Binder design against an archaeal PRC-barrel protein

A phenylalanine on an exposed strand sat at the centre of the site on this target, a PRC-barrel domain-containing protein from an unclassified Candidatus Bathyarchaeota archaeon. All structures and changes in binding described here were computed, and none was measured.

Target sequence: MLAGNLYDKIVYSKDMVELGKVKNFEINPDGMKVTHFILKLENDAAKQLLGKRPRLRQAKVRVKTENIENIKDAIILGQSVEELKGTIDKL

Starting binder, 65 residues: GAVERSEGGRYVIFVDDLSPEAQEAILRGDLESLADALRELLRITRDPENRATIREILEEMERRA

Here is the predicted structure of the unmutated complex.
């Protein structure tokens, strides 16, 4: 394997906060293109991004694929945690 | 399921079901790689509903191309 599987990689914000891992790609029917991925958040990241949340399920958010800045041993997003609060969608 | 319909009319692909090369190409916006991945998923998917969903996506992609 050349790059390894994405689901094994940790996703970090631009300011290097561990966010979680990629679970799904999402196809938007308005163009039949992958425009978002679904990020399964670590608990600490969920607190920072969404505020307090119930502990019933691990939180998931939709993130625009254009936010990905770098993919190597990890996935680095192009936005800080504060910026992400305004651009992610809660599932 | 490799591909499922989600709330709001969107389609969800499980990243685990894709090759690493397909995963990266799709994230970078390579539409031909997405179509190729969906065709491969269709070949191995047995569930009729999942097969119909994959086929629907592929047909719409071809119509828009």
């Amino acid at each position: 394997m050349l790059a390894g599987n994405l689901y094994d990689k940790i996703v970090y914000s631009k300011d290097m906060v561990e966010l979680g891992k990629v679970k799904n790609f999402e196809i938007n029917p308005d163009g039949m293109k992958v425009t978002h991925f679904i990020l399964k958040l670590e608990n600490d990241a969920a607190k920072q991004l969404l505020g307090k949340r119930p502990r019933l399920r691990q939180a998931k958010v939709r993130v625009k694929t254009e936010n990905i800045e770098n993919i190597k041993d990890a996935i680095i997003l192009g936005q800080s945690v504060e910026e992400l609060k305004g651009t992610i969608d809660k599932l | 399921g490799a591909v499922e319909r989600s709330e709001g009319g969107r389609y969800v692909i499980f990243v685990d079901d894709l090759s690493p090369e397909a995963q990266e190409a799709i994230l970078r916006g390579d539409l031909e790689s997405l179509a190729d991945a969906l065709r491969e998923l269709l070949r191995i998917t047995r569930d009729p509903e999942n097969r119909a969903t994959i086929r629907e996506i592929l047909e719409e992609m071809e119509r828009r191309a």

The binder's second strand paired with the target strand carrying that residue, Phe25, with backbone hydrogen bonds running from binder Tyr11, Ile13 and Val15 to target Ile27, Phe25 and Lys23. The binder's first helix lay against target Leu6 and Phe25, and its third helix covered target Met32. Each variant was made from the best design so far and compared with it.

1. V15Y/D16F changed the loop after the binder's pairing strand, where Val15 touched target Lys23, Asn24 and Phe25, and Asp16 touched target Tyr7. With these mutations, the binder ended up with weaker predicted binding. Tyr15 reached target Leu6, Tyr7 and Phe25 but lacked the backbone bond to Lys23, and Phe16 found no lasting partner. The bulky rings may have displaced the loop, though their effects could not be separated.

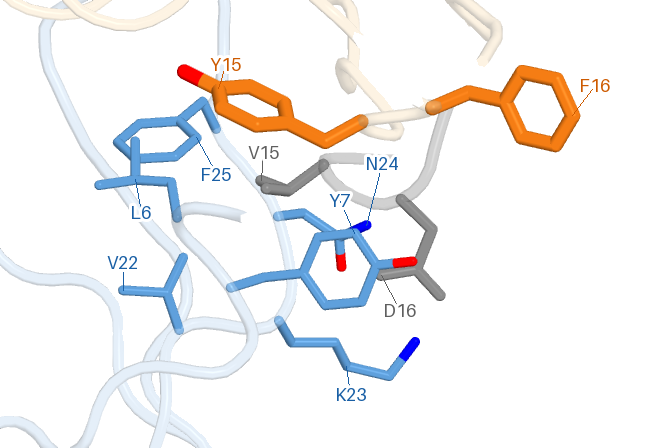
V15Y/D16F near target Leu6, Tyr7, Lys23 and Phe25, with old side chains gray, new ones orange and target residues blue. Each close-up shows one of several predicted models, with close polar atoms joined by dashes; the text counts only contacts that most of the models share.

2. R10A removed a binder strand arginine that formed a salt bridge with target Glu26 and lay against Pro29 and the like-charged Arg62. The variant was predicted to reduce affinity greatly. No reliable complex was modelled, suggesting that the arginine's charge or reach helped anchor the strand.

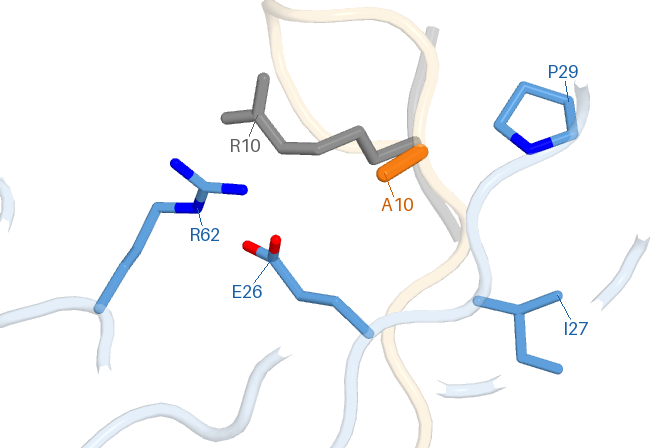
R10A beside target Glu26, Pro29 and Arg62.

3. L27M altered the binder's first helix, where Leu27 nestled against target Leu6, Phe25 and Ile68. Upon this mutation, the complex was predicted to form far less readily. The binder could not be placed with confidence. Methionine is also hydrophobic, so the patch probably depended on leucine's compact, branched shape.

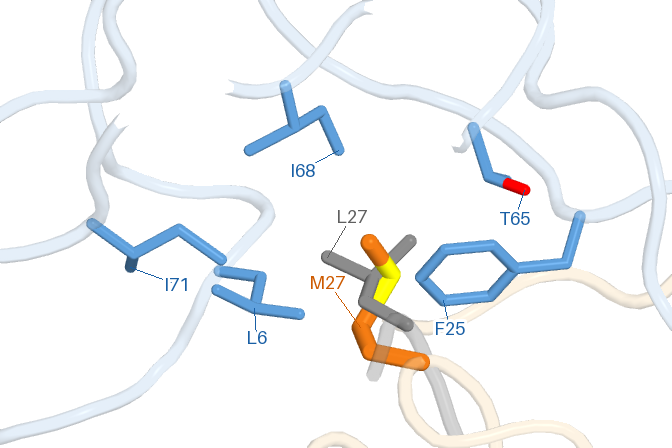
L27M among target Leu6, Phe25, Ile68 and Ile71.

4. R10M put a long, neutral side chain in place of the binder arginine paired with target Glu26. The predicted hold on the target loosened sharply. Again no dependable pose emerged. Length alone did not replace arginine, which pointed to its charged tip.

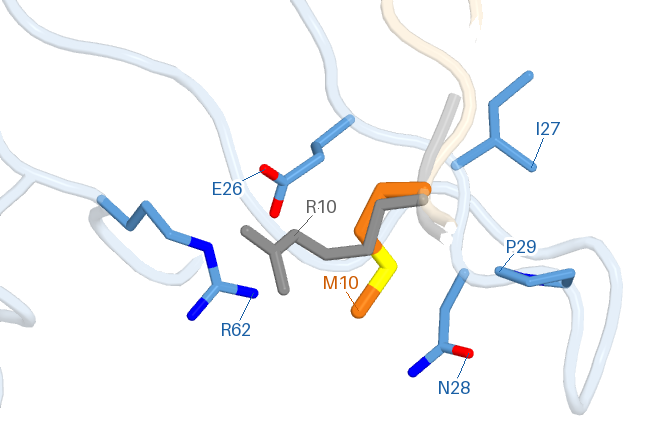
R10M beside target Glu26, Pro29 and Arg62.

5. I57A trimmed a residue in the binder's third helix that rested on target Ile27. The binder ended up binding better in the prediction, and this became the best design so far. Ala57 only grazed target Met32. Elsewhere, binder Phe14, Val15 and Leu27 gained contacts with target Asn24, Leu6 and Ile71 respectively, although Val15 lost its backbone bond to Lys23. Removing bulk may have let the binder settle differently, but the contacts gave no clear explanation.

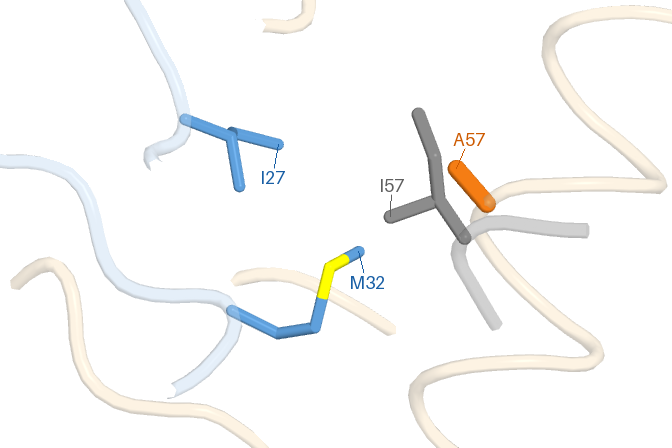
I57A near target Ile27 and Met32.

6. I13V shortened the binder strand residue that bonded to the backbone of target Phe25 and touched Ile27. On the design carrying Ala57, this was predicted to be an affinity-reducing change. Val13 kept both interactions, so the contacts did not account for the loss.

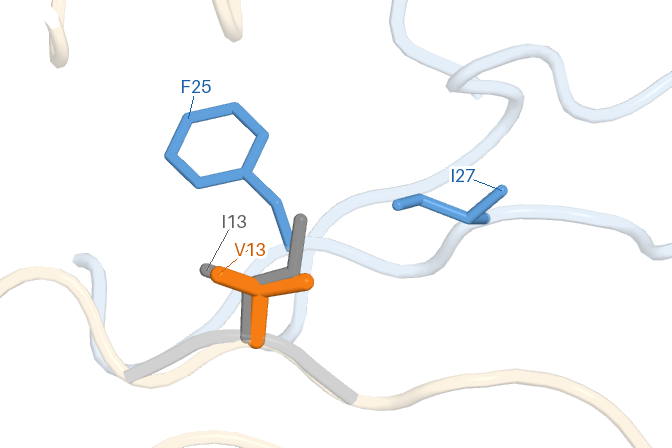
I13V beside target Phe25 and Ile27.

7. E60M/R64I replaced two charged residues in the binder's third helix. Both lay against target Met32, and Arg64 also hydrogen-bonded to the backbone of Pro29. Upon these mutations, the complex was predicted to form much more readily, and both were carried forward. Met60 and Ile64 stayed on Met32, Ile64 also touched Gly31, and binder Val15 regained its bond to Lys23 and reached Val22. A nonpolar cover probably suited the target's methionine better than charges did, though neither mutation was tested alone.

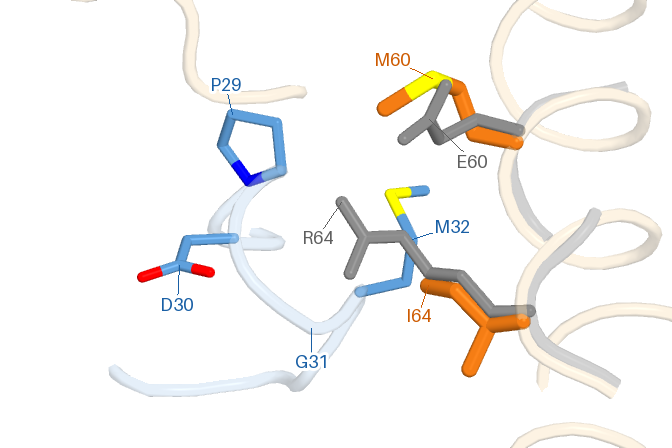
E60M/R64I near target Pro29, Gly31 and Met32.

8. R10M/L18N changed the binder's salt-bridge partner for target Glu26, along with a loop leucine that only brushed target Tyr7. The modelled hold on the target became far looser. No credible complex was found. R10M had done the same alone in the starting design, so it could explain the result, and the effect of Asn18 remained unknown.

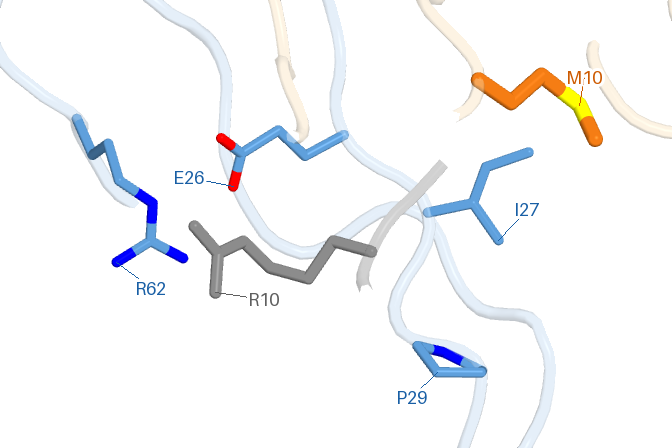
R10M in the variant laid onto the earlier design's pose, near target Glu26 and Arg62.

9. Y11H/E24D altered both the binder's pairing strand and its first helix. Tyr11 bonded to the backbone of target Ile27 and lay against Ile27 and Met32, while Glu24 touched target Met1 and Leu2 and hydrogen-bonded to the Leu2 backbone. The binder ended up with far worse predicted binding. Its position on the target became uncertain. Histidine offers less nonpolar surface and aspartate less reach, so either could have contributed.

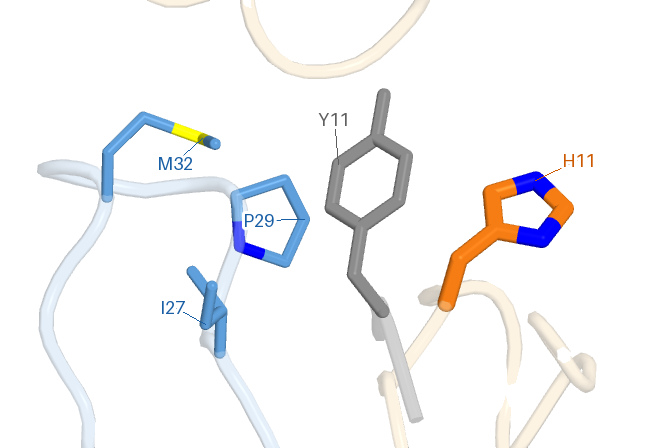
Y11H in the variant laid onto the earlier design's pose, near target Ile27, Pro29 and Met32.

10. D16S removed a charge from the binder's loop, where Asp16 by then formed a salt bridge with target Lys23. The computed result was a large reduction in affinity. Ser16 touched target Tyr7 instead, binder Val15 left Val22, and binder Gln23 lost packing against Leu2 and Asn5. The salt bridge may have helped position the loop and the helix after it.

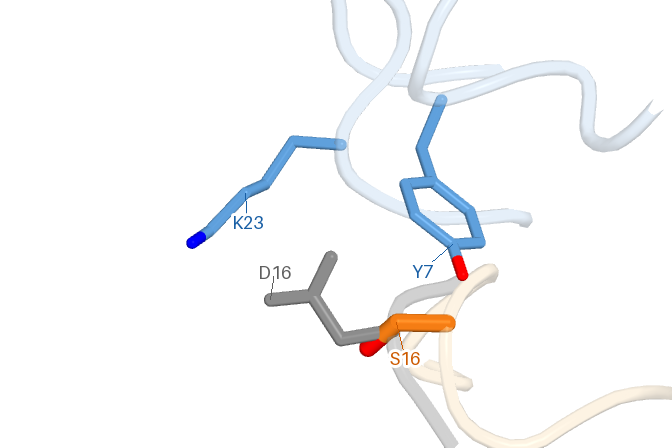
D16S near target Tyr7 and Lys23.

11. G9A/R10K changed a binder glycine that just skimmed target Pro29 and the adjacent arginine that paired with target Glu26. Upon these mutations, the complex was expected to form far less readily. No trustworthy pose was obtained despite the retained positive charge. Lysine may have lacked the hydrogen-bonding geometry of arginine, or the methyl group of Ala9 may have interfered.

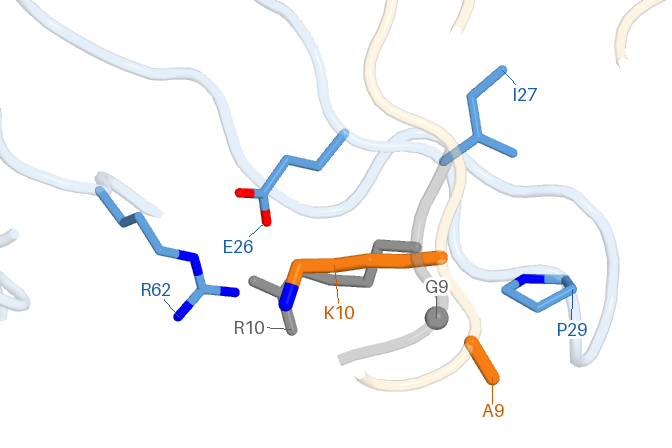
G9A/R10K near target Glu26, Pro29 and Arg62.

12. D17K reversed the charge of a binder loop residue that had no persistent contact with the target. The predicted hold loosened considerably. Lys17 made no lasting contact either, yet binder Val15, Gln23 and Leu27 lost target Val22, Leu2 and Ile71 respectively, while binder Asp16 gained Tyr7. The cause was probably indirect, perhaps a reshaped loop or repulsion from target Lys23.

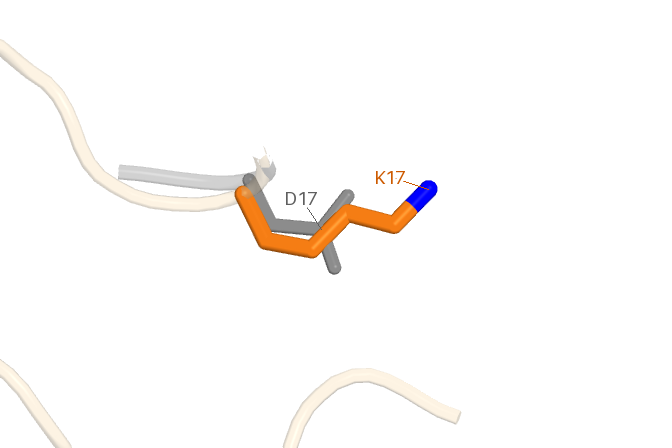
D17K, with no target residue close enough to be drawn.

13. V12N placed a polar residue in the binder's pairing strand, where Val12 rested on target Asn24. The binder ended up binding much worse in the model. Asn12 added a hydrogen bond to Asn24, but binder Val15 lost its backbone bond to Lys23 and binder Arg10 lost its packing on Arg62. Asparagine favors strand structure less than valine does, so the new bond may have come at the cost of the pairing.

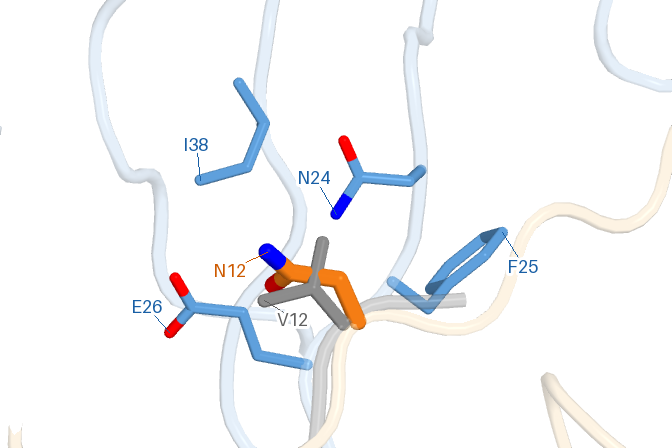
V12N near target Asn24, Glu26 and Ile38.

14. I13V again shortened the binder residue that bonded to target Phe25 and touched Ile27, this time with Met60 and Ile64 present. It was predicted to enhance affinity and joined the best design so far. Val13 kept the same interactions, and binder Tyr11 lost its packing on Ile27, so the contacts did not explain the gain. The reversal from variant 6 suggested that the preferred size here depended on the third helix.

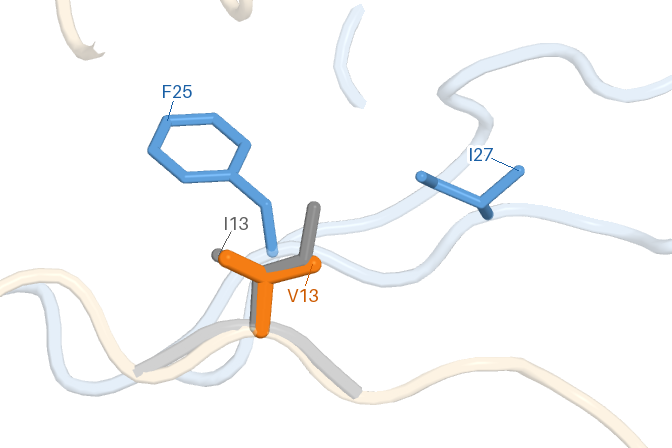
I13V beside target Phe25 and Ile27.

15. E24D, now alone, shortened the binder glutamate that touched target Met1 and Leu2 and bonded to the Leu2 backbone. Upon this mutation, the modelled complex formed far less readily. Asp24 still touched Leu2 but lost Met1 and the hydrogen bond, and binder Gln23 also left Leu2. With the charge unchanged, reach was the likely cause, which could also explain part of variant 9.

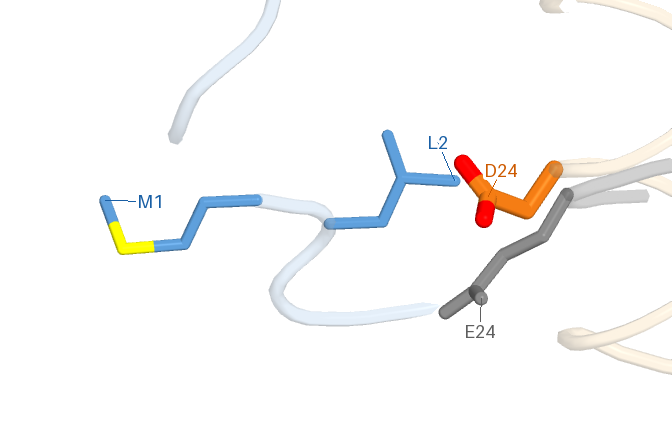
E24D beside target Met1 and Leu2.

16. L27F enlarged the binder leucine seated against target Leu6, Phe25 and Ile71. The predicted hold on the target loosened greatly. Phe27 kept those partners and added Ile68, but binder Gln23 shifted toward Tyr7, losing Leu2 and its hydrogen bond to Asn5. The ring may have pushed the helix out of place. As with L27M, shape seemed to matter beyond hydrophobicity.

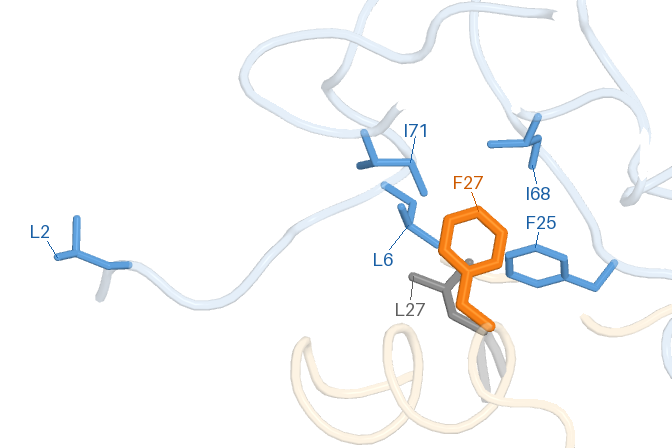
L27F among target Leu6, Phe25, Ile68 and Ile71.

The best design overall carried I13V/I57A/E60M/R64I. It was predicted to bind far better than the starting binder, and its interface was modelled with confidence.

Final sequence: GAVERSEGGRYVVFVDDLSPEAQEAILRGDLESLADALRELLRITRDPENRATIREALEMMERIA

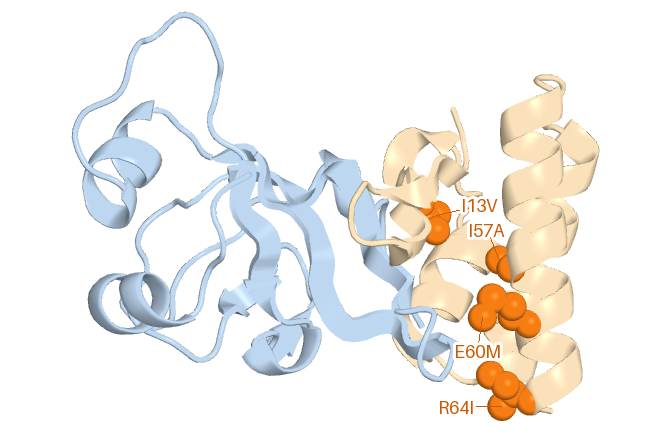
The final complex, with the target pale blue, the binder pale orange and side chains that differ from the start as orange spheres.

The predictions favored a binder that paired its backbone with target Lys23, Phe25 and Ile27, using valines at binder positions 12 and 15 and tyrosine at 11. Arg10 was favored opposite target Glu26, and every variant lacking it lost a reliable pose. Over target Met32, the preferred cover was nonpolar, with Met60 and Ile64 beside Met61, and a small residue did better at 57. Valine was preferred at 13 only after Met60 and Ile64 were in place. In the first helix, the predictions favored Leu27 against target Leu6, Phe25 and Ile71, with Gln23 and the full length of Glu24 supplying hydrogen bonds near the target's N-terminus.

They argued against methionine or phenylalanine at binder position 27, asparagine at 12, a pair of aromatics at 15 and 16, and replacing the loop aspartates at 16 and 17. An added contact or hydrogen bond did not pay when the strand pairing or the first helix shifted along with it.